The starting design is a 73-residue helical minibinder directed at the toxin CcdB from Betaproteobacteria. All structures and binding outcomes described here are computed, and none has been measured.

Target sequence: MARFDVYTNPDRSERVHTPFIIDLQNSFLVMLDTFVAVPLRVEAVIPGRLANIHPVFTIAGQDLVMDTPMMATFPKRGLGRPVTNLHSSQLDIQDALDALLGEY

Starting design: SLEEEFEELKKRVKKNRKKKRKKDPDNSLDILVYALMAEALRAFKEPGDEEKEKEIEEYLKRIKELLDIIEAN

Structure prediction before any mutation:
């Protein structure tokens, strides 16, 4: 499991609207039972999408929105193999996290 | 207080993001993740929720450790 790995959402009931999640956990912390991730969701379920906070990525031929405000801890149990890795999008992902944190 | 400490750490995060993003990208990203997790816990915490307060404190401790590393480099 590596940072930016994309997994099929282990919750089948959510997959219609949230087919994947993206791992943002530092791989150095591999001993934990959970990891921090963000859902990758269809645009229809994100009213008021802001491009700088909610970037779009193509996963398995499907355009999906990183729903950054829904960042949460997810259990590692039930995860399959990663579908892809979004390391090449690291700057866009970091910009989204920074935009969400805001200015003080 | 916990709120004051968090706001001070957020200022340090933003100050260091511009300077350290390319040099130490993994630690910079970790800090953003931990800050956002702490913010979410604080927003949903009810008064006296010791479990969430403990979680917030652990995220802030981790942020401070990472900032100390980044600022030393």

The binder's second helix lays L29, L32, V33, A35, L36 and M37 against a largely nonpolar surface that includes the target's F4, L24, V36, M71, A72, L97, L100 and L101. At the edge of this patch, binder D30 pairs with target R3. The first helix is more polar: its R17 and R21 form salt bridges with target D98 and D95, while K11 and K14 reach the target's C-terminal Y104.

## Round 1: L32W

Binder L32 rests against Q94, L97 and D98 on the target's C-terminal helix. With tryptophan in its place, the design underperforms by a wide margin in silico and is set aside. No reliable binding mode emerges, probably because the indole ring is too bulky to fit against that helix.

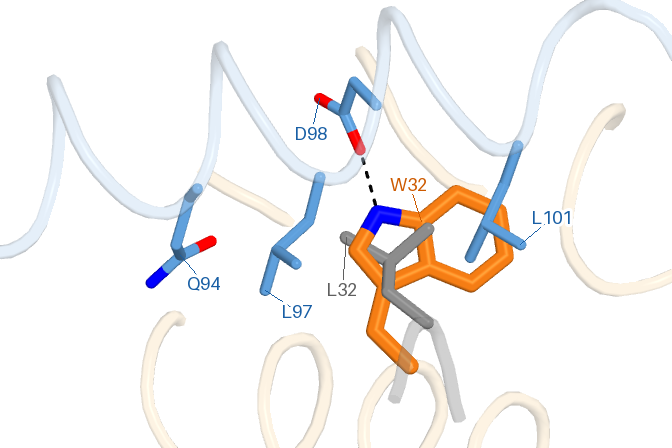
L32W near target Q94, L97, D98 and L101, with the old side chain in gray, the new one in orange and target residues in blue. In every panel, a dashed line is a polar contact in that particular model; a bond that most other predictions lack is treated as absent in the text.

## Round 2: R21F/L32I/V33T

These substitutions replace R21, which bonds to target L91, Q94 and D95; L32, which lies against the same helix; and V33, which meets target L24, V36 and M71. The modelled interface is essentially unchanged in quality, and the starting design is kept.

F21 finds no lasting partner, I32 touches target L97 and L101, and T33 keeps V36 and M71 but loses L24. Binder K10 and V13 now reach target Y104, and R17 bonds to the D98 backbone. Similar-sized residues seem acceptable at 32 and 33, although these gains may mask losses.

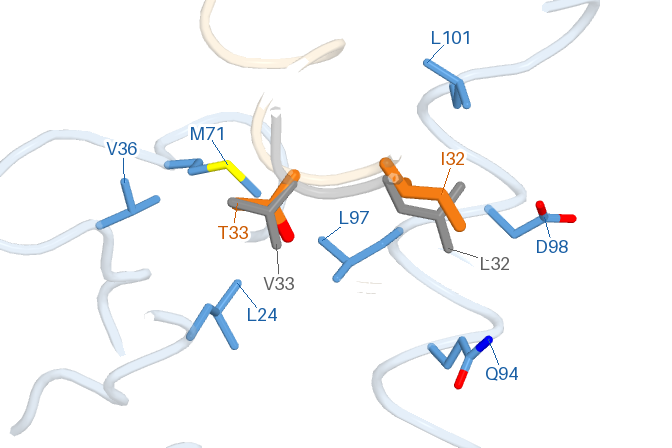
V33T and L32I among target L24, V36, M71, L97 and L101.

## Round 3: R21F/D30G/M37Q

R21F now accompanies changes to D30, which engages target R3 and N26, and M37, which covers target V36, M71 and A72. The modelled interface deteriorates sharply, leaving no dependable placement, and the variant is dropped.

Since R21F was tolerated in round 2, suspicion falls on the other substitutions. Glycine removes a salt bridge and tends to weaken helices, while glutamine brings a polar amide to a nonpolar patch.

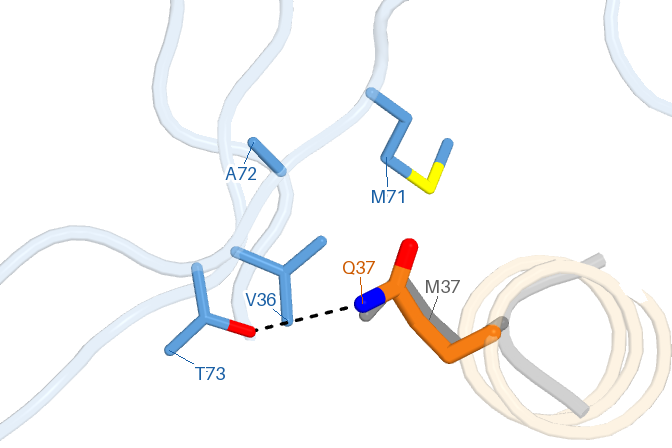
M37Q beside target V36, M71, A72 and T73.

## Round 4: L36D

Binder L36 sits among target M71, L97, L100 and L101. The aspartate variant heavily underperforms the starting design in silico and is discarded. Its position on the target is uncertain, plausibly because burying a carboxylate here strips it of water without supplying a counter-charge.

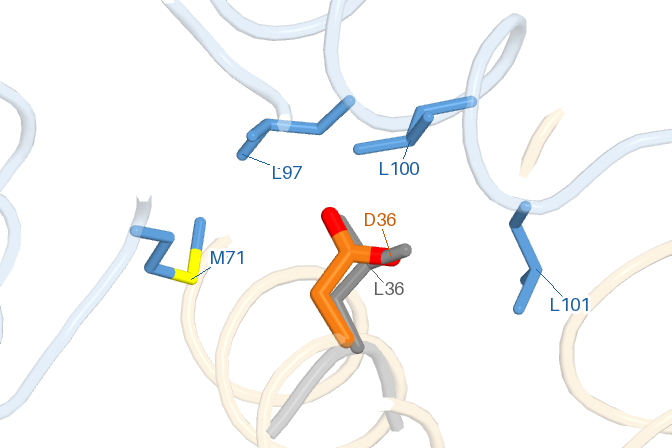
L36D overlaid on the earlier pose, with target M71, L97, L100 and L101.

## Round 5: L36Y

The same leucine, in the same nonpolar surroundings, becomes tyrosine. In silico the variant is about level with the starting design, which remains the best design so far.

Y36 retains target M71, L100 and L101, trades L97 for P69, and hydrogen-bonds to the P69 backbone. Neighbouring contacts shift, with binder D26 gaining target Q90 and binder L29 losing L97. The site apparently accepts a larger, mostly nonpolar residue whose polar tip finds a partner.

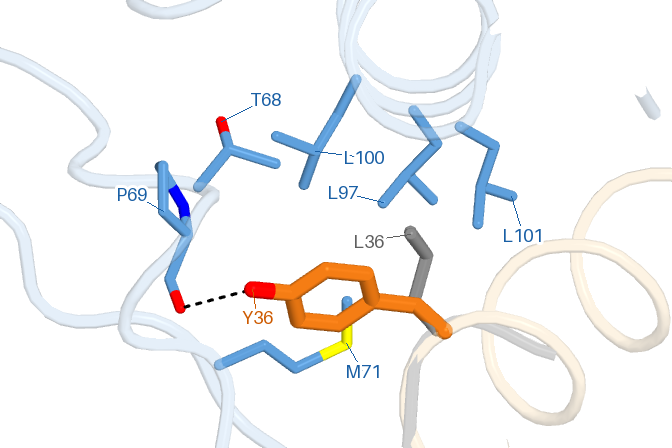
L36Y with target P69, M71, L97, L100 and L101.

## Round 6: K11L/K14T/M37F

Binder K11 touches target Y104, K14 lies along L101, E103 and Y104, and M37 covers the patch around M71. Replacing them together makes the modelled interface deteriorate, so the substitutions are not kept.

The binder settles in a different orientation, where L11 has no persistent contact, T14 only grazes target E103, and F37 meets L101. Either the shorter reach of the first helix or the rigid ring at 37 could be responsible.

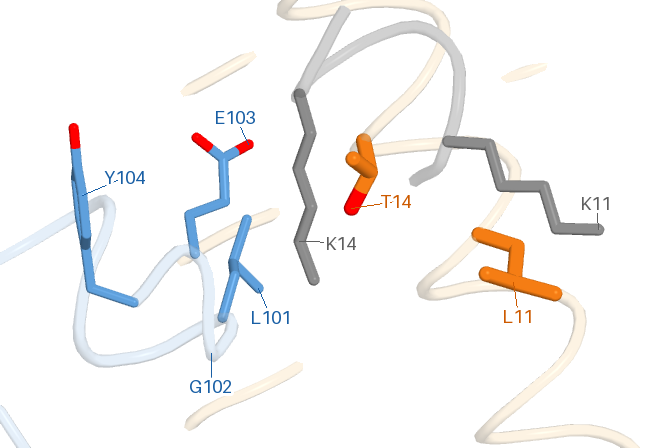
K14T and K11L near target L101, G102, E103 and Y104.

## Round 7: K20R/E39R/F44M

None of binder K20, E39 and F44 has a stable contact with the target. The triple variant falls far behind in silico, has no well-defined binding mode and is abandoned. The contacts do not explain this; an effect on the binder's own fold is one possibility.

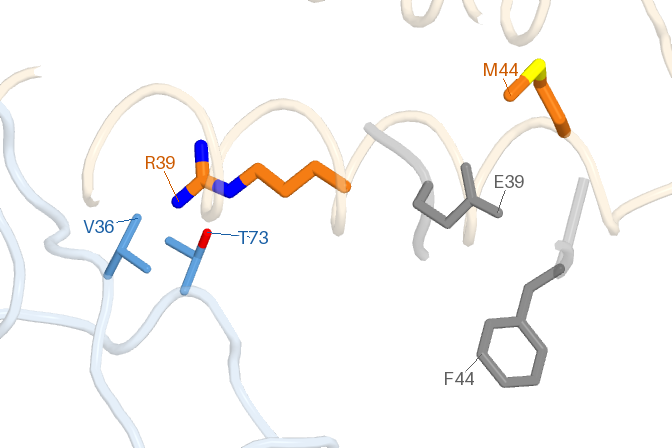
E39R and F44M overlaid on the earlier pose, with target V36 and T73.

## Round 8: K14F/D26E/Y34A

Binder K14 lies along the target's C-terminus and bonds to the E103 backbone, D26 brushes target R3, and Y34 brushes target Q25 and L29. A severe deterioration of the modelled interface follows, and the starting design stands. With no trustworthy complex to inspect, this round cannot separate the loss of the lysine from the other changes.

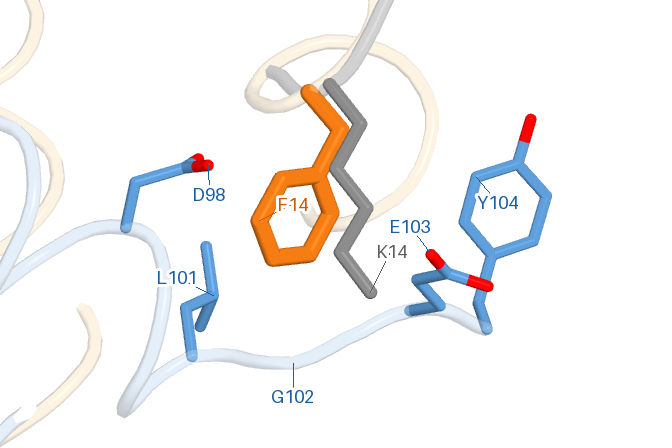
K14F overlaid on the earlier pose, near target D98, L101, E103 and Y104.

## Round 9: V33R

Binder V33, nestled against target L24, V36 and M71, becomes arginine. This design greatly underperforms in silico and is not retained. The prediction yields no settled complex. A site that accommodated threonine probably lacks room for a long charged side chain, and nearby target R3 may repel it.

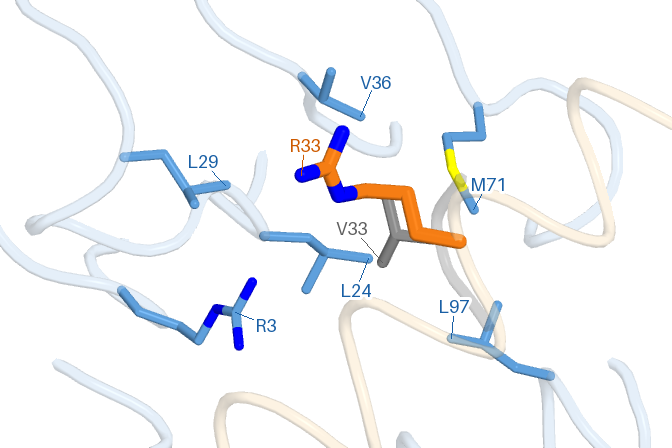
V33R among target R3, L24, V36, M71 and L97.

## Round 10: Y34A

Here Y34A is made alone, removing a binder ring that only skims target Q25 and L29. The modelled interface deteriorates drastically, with no credible placement, so the tyrosine stays.

This substitution could by itself account for round 8. Such light contacts do not explain so large an effect, and the ring may instead support the binder's fold or the setting of its second helix.

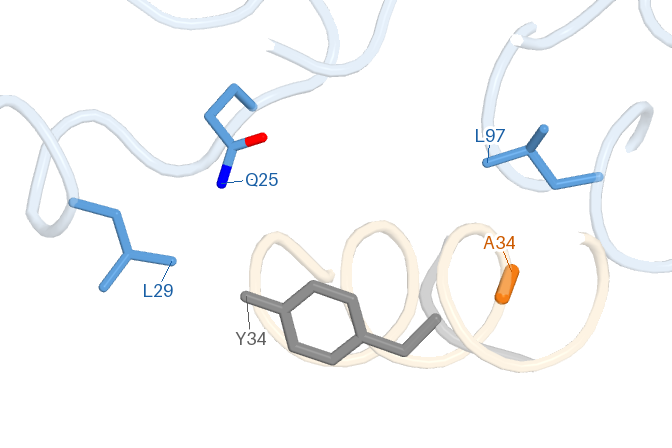
Y34A overlaid on the earlier pose, with target Q25, L29 and L97.

## Round 11: L29N/E39R/E55M

Binder L29 fits against target R3, F4, Q94 and L97, whereas E39 and E55 make no sustained target contact. The combination underperforms in silico and is passed over.

N29 keeps R3 and Q94 but loses the nonpolar F4 and L97, and binder D30 lets go of target N26. R39 bonds to the backbone of target L100 and L101, while M55 stays unengaged. The lost hydrophobic packing at 29 is the likeliest cost.

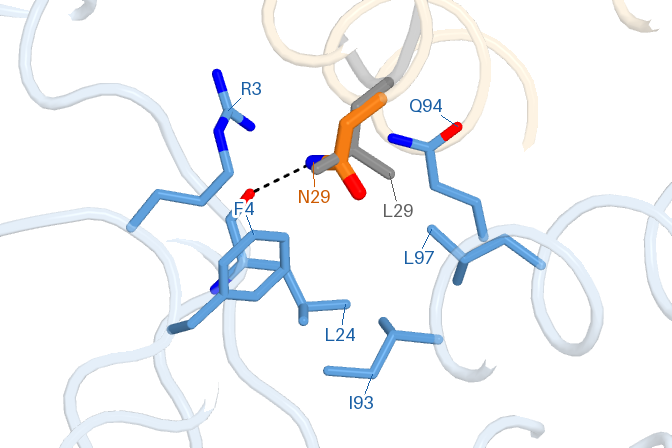
L29N with target R3, F4, Q94 and L97.

## Round 12: E39R

The unengaged binder E39 is now changed to arginine on its own. The modelled interface improves, and this variant becomes the best design so far.

R39 hydrogen-bonds to the backbone of target L100 and L101 and lies against Y104, which binder K14 releases. Exposed carbonyls at the end of a helix suit a positive hydrogen-bond donor, a role glutamate cannot fill. The setbacks of rounds 7 and 11 therefore probably arose from the accompanying substitutions.

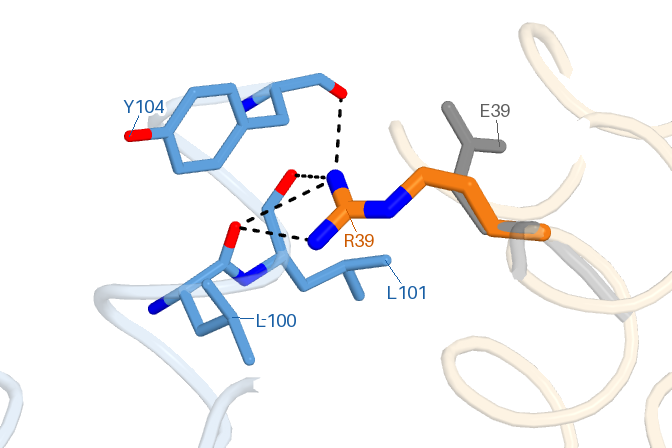
E39R beside target L100, L101 and Y104.

## Round 13: R17W

Binder R17 lies against target D98 and forms a salt bridge with it. Tryptophan here underperforms the E39R design dramatically in silico, and arginine is retained. The binder cannot be placed with confidence, perhaps because a bulky neutral ring crowds the aspartate without balancing its charge.

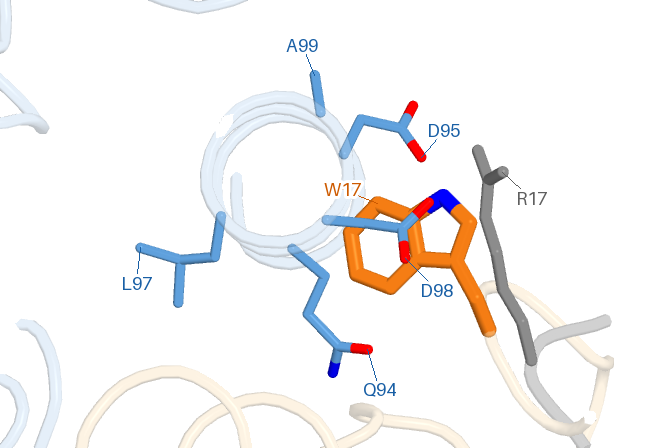
R17W overlaid on the earlier pose, near target Q94, D95, L97 and D98.

## Round 14: M37L

Leucine replaces the binder methionine that covers target V36, M71 and A72. The modelled interface deteriorates, and the substitution is not carried forward.

The binder adopts another orientation, with L37 making only glancing contact with target L101. The phenylalanine variant of round 6 also shifted, suggesting that this patch needs methionine's flexible, unbranched shape as well as its hydrophobicity.

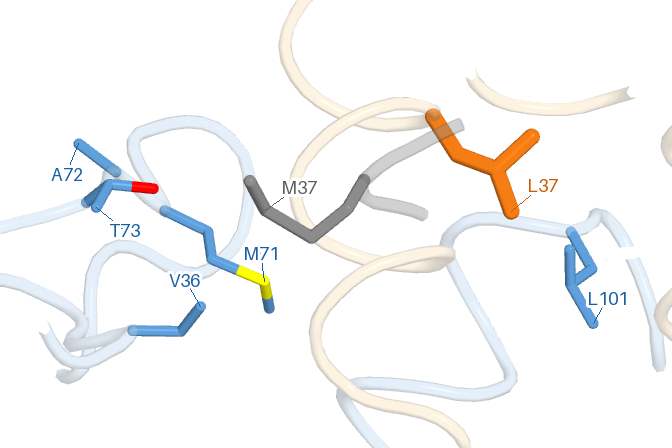
M37L with target V36, M71, A72 and L101.

## Round 15: R17E/D26V/L36K

This round alters R17, the partner of target D98; D26, at the fringe of target R3; and L36, amid target M71, L97, L100 and L101. In silico the result lies far below the best design so far, which is kept.

No convincing complex forms. Glutamate would face a like charge and lysine would bury one in a nonpolar site, so either might suffice, though neither is tested alone.

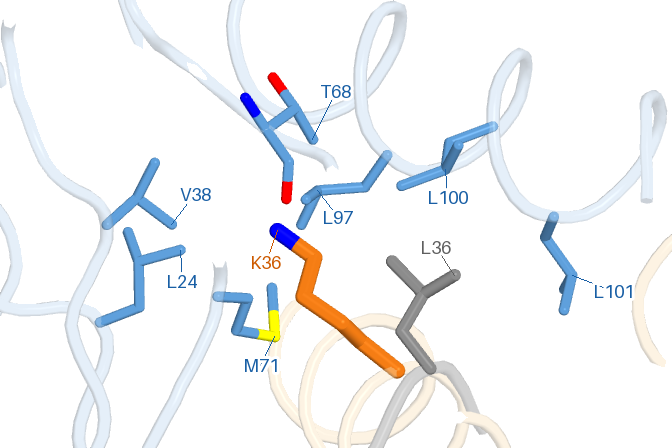
L36K overlaid on the earlier pose, among target M71, L97, L100 and L101.

## Round 16: K10L/K20R/P25L

In the best design so far, binder K10 touches target L101 and bonds to the Y104 backbone, K20 has no regular partner, and P25 bonds through its backbone to target Q94. The triple variant strongly outperforms that design in silico, and all three substitutions are carried forward.

R20 forms a salt bridge with target D98. L25 keeps the backbone bond and adds packing against target Q90 and L91, while L10 merely skirts L101. Binder K14 gains contact with L101, and S28 bonds to Q94. The added charge pairing and nonpolar coverage are plausible causes, but their contributions cannot be separated.

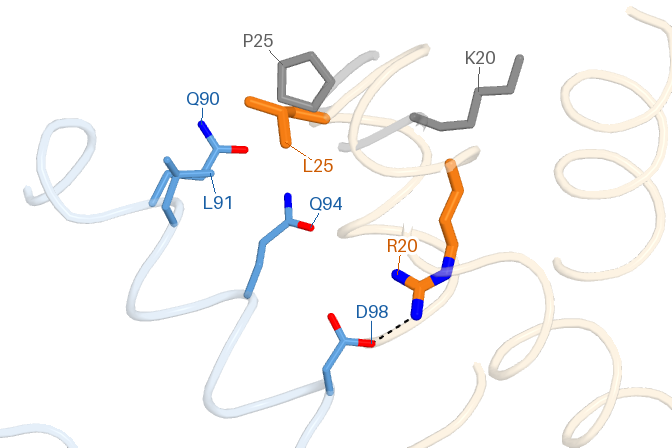
P25L and K20R with target Q90, L91, Q94 and D98.

## Round 17: D30N

Binder D30 forms a salt bridge with target R3 and a hydrogen bond with N26. On its conversion to asparagine, the modelled interface deteriorates steeply, and the aspartate is kept.

The predicted placement becomes unreliable. Because asparagine preserves size and can still hydrogen-bond, the missing negative charge is the probable cause, consistent with the D30G variant of round 3.

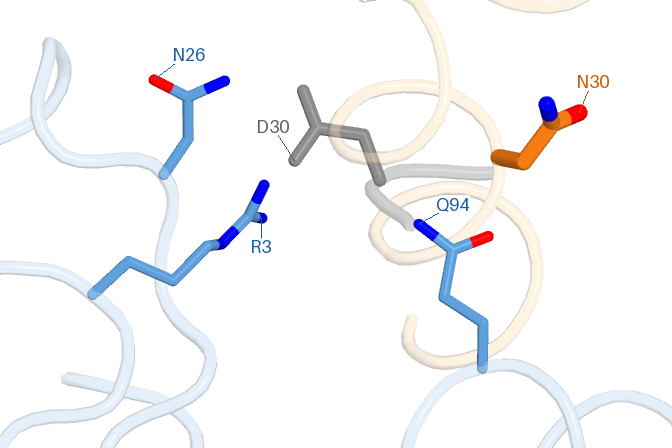
D30N overlaid on the earlier pose, with target R3, N26 and Q94.

## The resulting design

The best design overall is that of round 16, carrying K10L/K20R/P25L/E39R. It far outperforms the starting design in silico, and its interface is predicted with confidence.

Final design: SLEEEFEELLKRVKKNRKKRRKKDLDNSLDILVYALMARALRAFKEPGDEEKEKEIEEYLKRIKELLDIIEAN

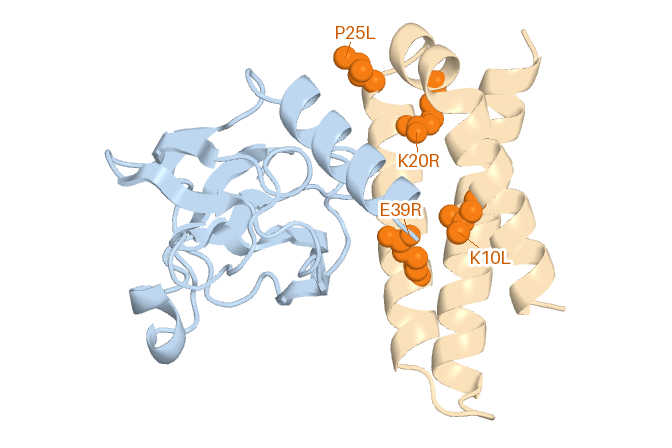
The final complex, with the target in pale blue, the binder in pale orange and side chains that differ from the start as orange spheres.

## What CcdB wants from a binder

The predictions favor a nonpolar face on the binder's second helix: leucine at 29 against target F4 and L97, compact residues at 32 and 33, leucine or tyrosine at 36, and methionine at 37 over target V36, M71 and A72. Leucine at 25 extends this face to target Q90 and L91, although it was tested only in combination.

Around that core, they favor complementary polar groups: aspartate at binder position 30 for target R3, arginine at 39 for the carbonyls ending the target's last helix, and arginine at 17 for target D98. Arginines at 20 and 21 add to the pairing with D98 and D95, though 21 appears replaceable.

The changes to avoid, by the same predictions, are charges at binder positions 33 or 36, tryptophan at 17 or 32, neutralizing D30, exchanging M37 even for leucine, and truncating Y34, which matters far more than its light target contact suggests.